# Substitutions in a minibinder against a RES domain-containing protein

The target is a RES domain-containing protein from Actinomycetes: MPDLPAGYRRPLPAQRPSGLQSRRVRAGTELWRVEATHPSEWTWKGFADPRYRFDPVSGGFRTRYAATRLVGAFRERYRATGSVVPTDHAGQRLIRLVSTRSLRLLDLRTERNLDALHVDDQISTGQHEAVWNTCQHLADAARRWWPDLDAIVYRSRTTPSTSANYAFFGIDGFMHDWWPLAERSDVLIDLVLREGFTVDWDIGPR

The starting binder is: MKKKEDYTEEEYQEKTKFLAKIVIKLQKVFDKLVKNPGGKDYKKNVKLFKDLIKEYKDFEAKNGEFDQDEIKEMMKKLQ

All structures here are computed models, and all binding outcomes are predictions rather than measurements.

1. Y42→I + V46→T changes the binder's second helix. Y42 hydrogen-bonds to target T87 and the W201 backbone and lies against W201 and I203, while V46 touches W201. The predicted result is a large loss relative to the starting design, which remains the reference. Both new residues reach W201, but the tyrosine's other contacts vanish and binder V34 and F49 leave W201. The packing around this tryptophan probably loosens.

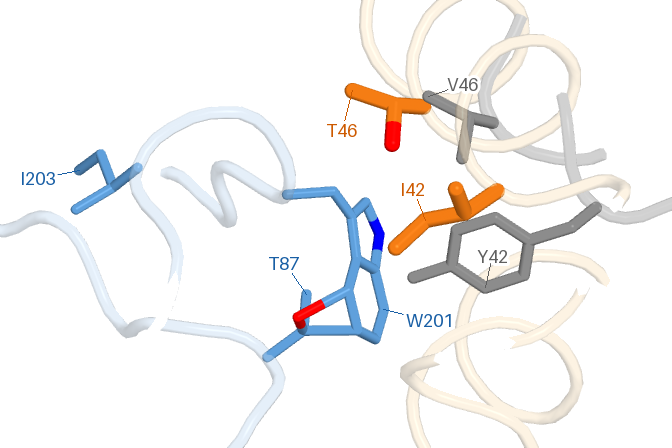
Y42→I + V46→T beside target T87, W201 and I203, with old side chains gray, new ones orange and target residues blue. In every panel, a dashed line is a polar contact in that particular model; the discussion ignores those that don't recur across predictions.

2. Q27→Y + L33→Y + Y56→R replaces residues resting on target I189, W201 and L193, respectively. Modeled binding weakens sharply. No reliable pose emerges, so contacts cannot explain the loss.

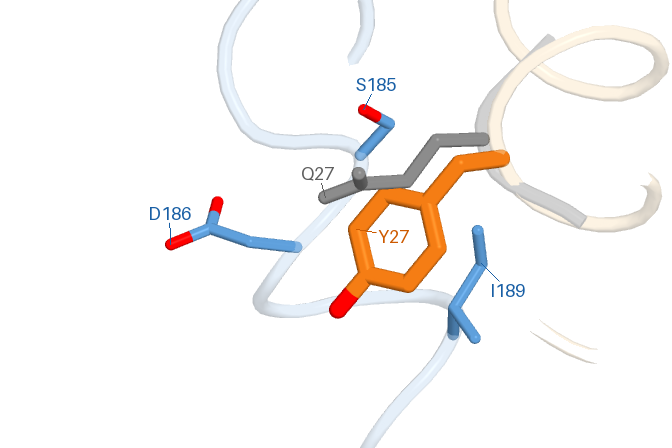
Q27→Y with target S185, D186 and I189.

3. V46→A + Y56→M alters the side chains against target W201 and L193. The predicted effect is detrimental. Both contacts persist, though others rearrange, and binder L26 loses target L193. Smaller or more flexible side chains may cover these hydrophobic residues less well.

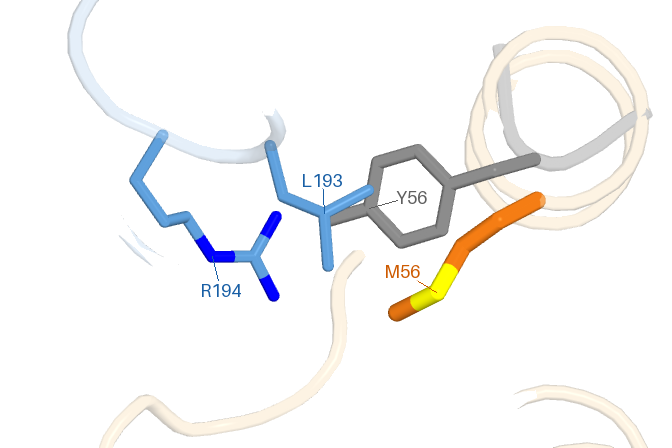
Y56→M with target L193 and R194.

4. In L33→V + I71→L + M75→N, L33 starts on target W201, while in the third helix I71 touches target R194 and M75 meets target D186 and I189. The prediction is a large loss. The complex cannot be modeled with confidence, leaving the cause open.

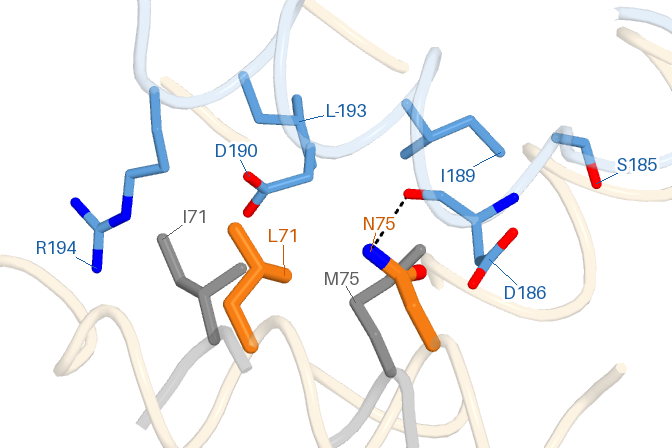
M75→N + I71→L near target D186, I189 and R194.

5. Y56→F + Q68→W replaces a tyrosine on target L193 and a third-helix glutamine on target R194. Predicted binding improves, and this variant becomes the reference. F56 keeps L193, while W68 lies against target D190 and L193 and hydrogen-bonds to D190. An indole offers both a broad nonpolar face and an NH donor, which plausibly suits this mixed patch, although the two substitutions are not tested apart.

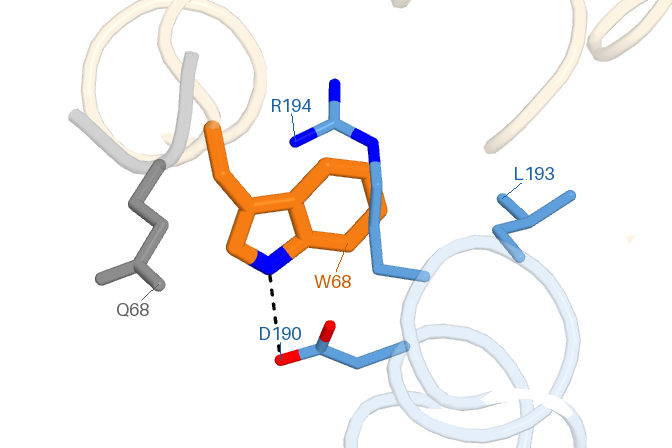
Q68→W with target D190, L193 and R194, the old binder superposed on the new pose.

6. V23→T + V34→I + I53→V involves two first-helix valines, V23 grazing target I189 and L193 and V34 touching W201, plus I53 on target V192 and L193. The modeled verdict is strongly detrimental. I34 adds target A90 and A182, and V53 keeps its partners, but T23 has no stable contact and binder W68 loses its hydrogen bond. Reduced nonpolar cover around L193 may be responsible.

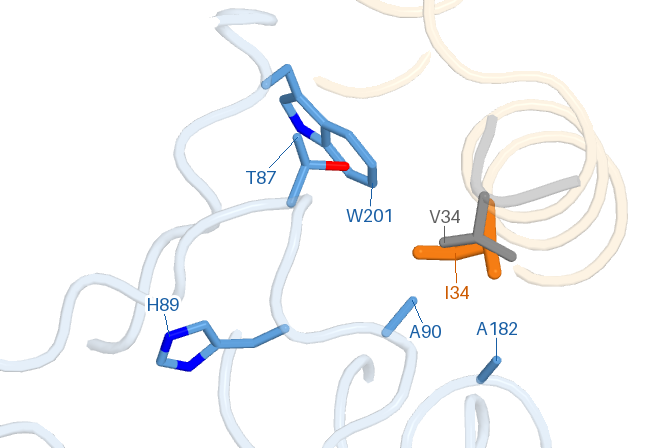
V34→I with target A90, A182 and W201.

7. In D31→S + L33→S + W68→H, D31 initially hydrogen-bonds to target S185, L33 touches W201, and W68 covers D190 and L193. Binding is predicted to fall far below the reference. The pose shifts and S31 disengages, though S33 still meets W201. H68 hydrogen-bonds to target D190 and E195 but leaves L193, suggesting that polar contacts do not replace the lost hydrophobic surface.

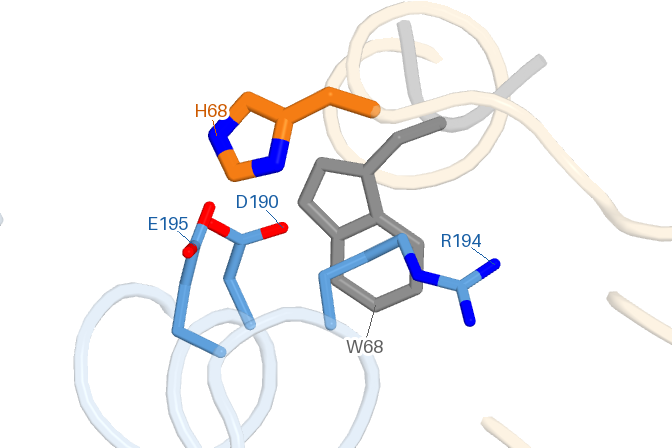
W68→H with target D190, R194 and E195, the old binder superposed on the new pose.

8. L26→F + F30→W + E60→P changes L26 on target I189 and L193, F30 among target H89, S185, L188 and W201, and E60, which forms a salt bridge with target R194. Computed binding weakens greatly. W30 reaches target A182 and V199, but the pose moves, F26 misses L193 and the salt bridge is gone. Larger rings may crowd the interface, and proline may distort the second helix.

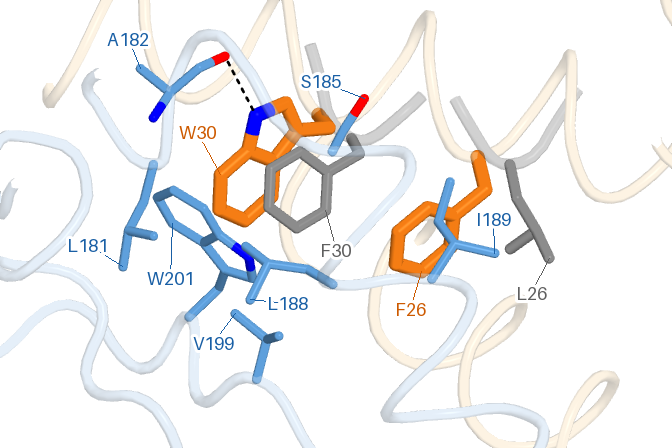
F30→W + L26→F with target S185, L188, I189 and W201.

9. Y42→W + F56→Y + W68→Q enlarges the ring on target W201 and I203 and restores the starting residues at two positions facing target L193. The predicted effect is severely detrimental. W42 retains the tyrosine's contacts and Y56 stays on L193, but Q68 trades target D190 and L193 for a hydrogen bond to E195. Undoing the earlier gain probably contributes, so W42 cannot be judged alone.

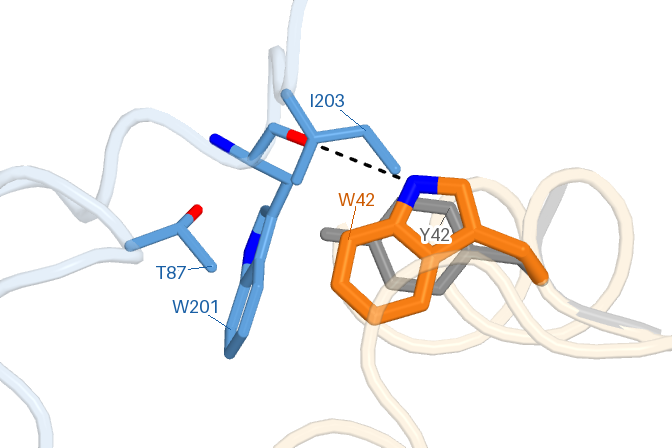
Y42→W with target T87, W201 and I203.

10. F30→M + E60→D replaces the ring amid target H89, S185, L188 and W201 and shortens the acid paired with target R194. The prediction is parity with the reference, which is kept. M30 exchanges H89 for I189, and D60 only brushes R194. A flexible hydrophobe apparently serves at binder position 30, and the salt bridge seems dispensable here.

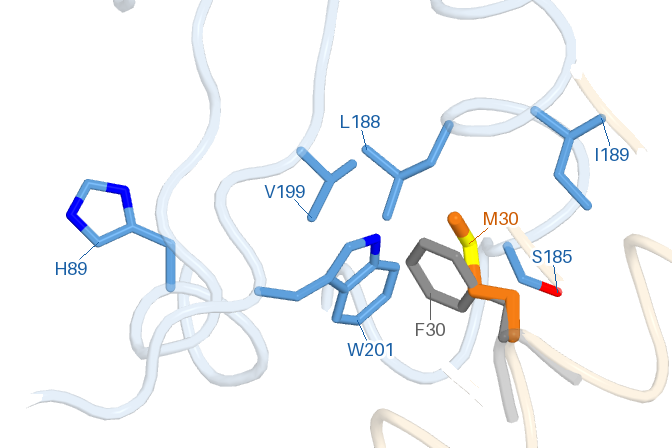
F30→M with target S185, L188, I189 and W201.

11. In V34→I + F49→Y + K57→F, V34 and F49 both contact target W201, while the second helix's K57 lies on target L193 and hydrogen-bonds to the V192 backbone. Modeled binding improves, giving a new reference. I34 extends to target A90 and A182, Y49 keeps W201, and F57 rests on L193 without the hydrogen bond. Added nonpolar cover at both patches is a likely reason. No single substitution can take the credit, and I34 also appeared in variant 6.

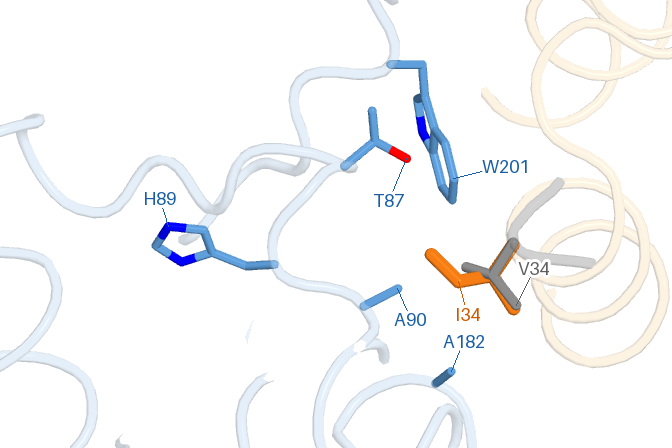
V34→I with target A90, A182 and W201.

12. Q27→R + N63→Y + E65→K changes a first-helix glutamine on target I189 and two residues with no lasting target contact. The predicted effect is negligible. R27 keeps I189, adds target S185 and D186 and forms a salt bridge with D190, while Y63 and K65 stay unengaged. The cost of stripping water from the charges may offset their pairing.

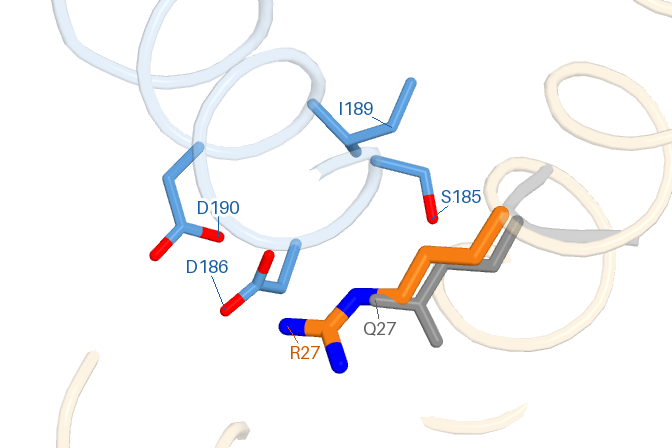
Q27→R with target S185, D186, I189 and D190.

13. In Q27→N + Y42→F + F56→M, Q27 starts on target I189, Y42 hydrogen-bonds to the W201 backbone, and F56 touches target L193 and R194. The predicted result is a loss against the reference. N27 swaps I189 for a hydrogen bond to the target's D186 backbone, and M56 retains only L193. F42 still meets W201 and I203 but has no hydroxyl to bond with. Each sacrifices an interaction, so any could contribute.

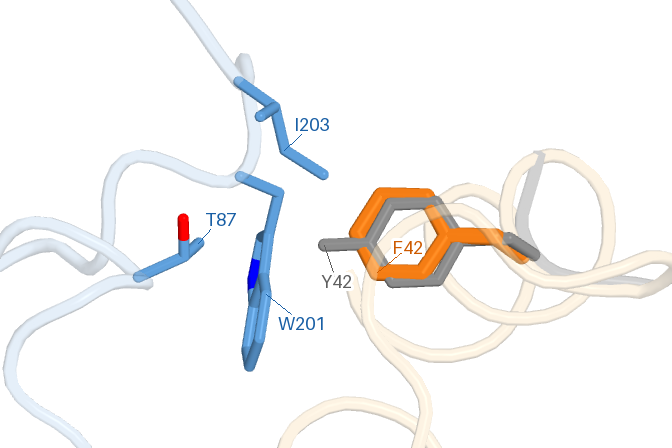
Y42→F with target T87, W201 and I203.

14. Q27→R + K32→E revisits the glutamine on target I189 and reverses a first-helix charge that has no steady partner on the target. Predicted binding holds steady. R27 again pairs with target D190, and E32 remains out of contact, which probably explains why its charge matters little.

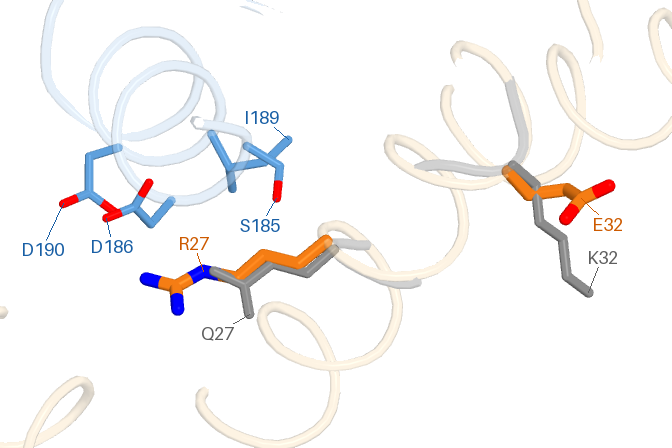
Q27→R + K32→E with target D186, I189 and D190.

15. Q27→R + L33→I alters the residues on target I189 and W201. The modeled effect is inconsequential. The salt bridge to target D190 recurs, again without evident benefit. I33 stays on W201, so another hydrophobe of the same size seems acceptable there.

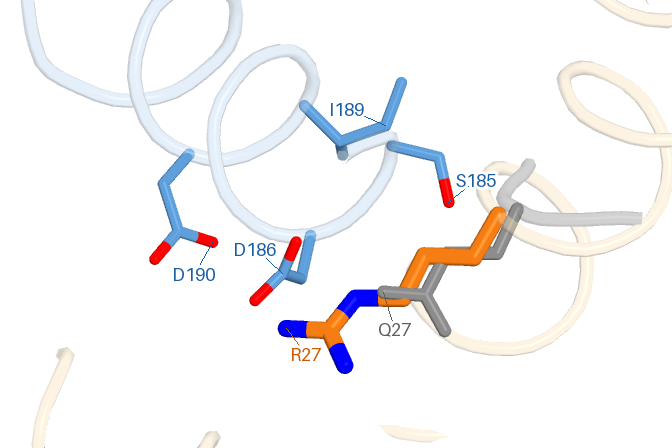
Q27→R with target D186, I189 and D190.

16. L33→D + F57→N replaces hydrophobes on target W201 and L193. Binding is predicted to drop below the reference. D33 scarcely reaches W201, and N57 makes no stable contact. Short polar side chains presumably leave both patches less well covered.

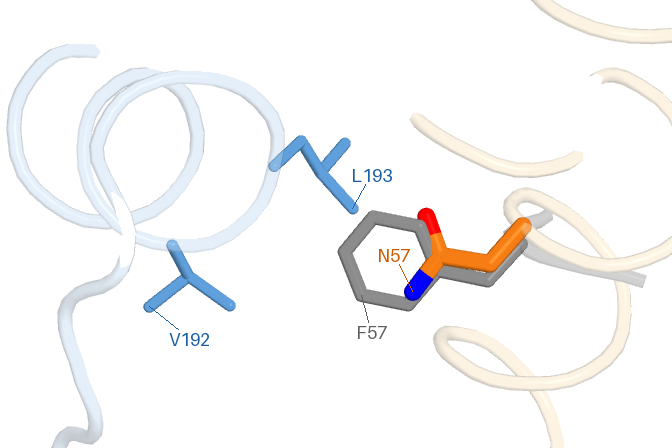
F57→N with target V192 and L193.

17. V23→A + E60→D shortens a valine now resting on target L193 and the glutamate paired with target R194. Computed binding weakens. Neither new residue holds a contact, and binder L26 loses target I189. Since D60 was tolerated in variant 10, the missing valine is the likelier cause, although the reference has changed since then.

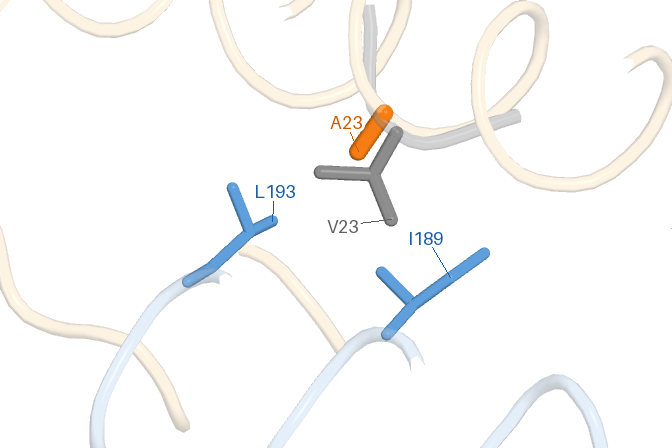
V23→A with target I189 and L193.

The best design overall is variant 11, carrying V34→I + F49→Y + Y56→F + K57→F + Q68→W. Its interface is modeled with confidence, and it is predicted to bind far better than the starting design.

Its sequence is: MKKKEDYTEEEYQEKTKFLAKIVIKLQKVFDKLIKNPGGKDYKKNVKLYKDLIKEFFDFEAKNGEFDWDEIKEMMKKLQ

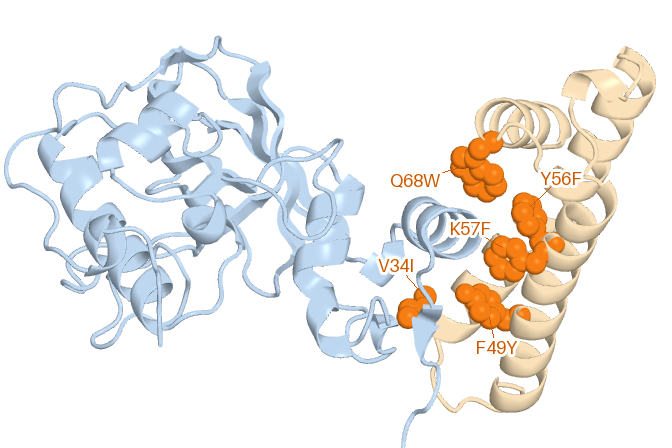
The final complex, with the target pale blue, the binder pale orange and side chains that differ from the start as orange spheres.

The predictions favor a binder that covers two hydrophobic patches on this target. Around target W201, they favor phenylalanine or methionine at binder position 30, leucine or isoleucine at 33, and the combination of I34, V46 and Y49. Binder Y42 adds a ring and a hydrogen bond to the target backbone. Around target I189 and L193, they favor aliphatic V23 and L26 alongside aromatic F56, F57 and W68, with the tryptophan also covering target D190 and R194.

Salt bridges appear secondary, since adding one to target D190 or weakening the one to R194 can leave predicted binding unchanged. The changes to avoid, with the caveat that all were tested in combination, are shrinking the hydrophobic contacts or making them polar, removing the hydroxyl of binder Y42, enlarging binder L26 and F30 together, and putting proline in the second helix.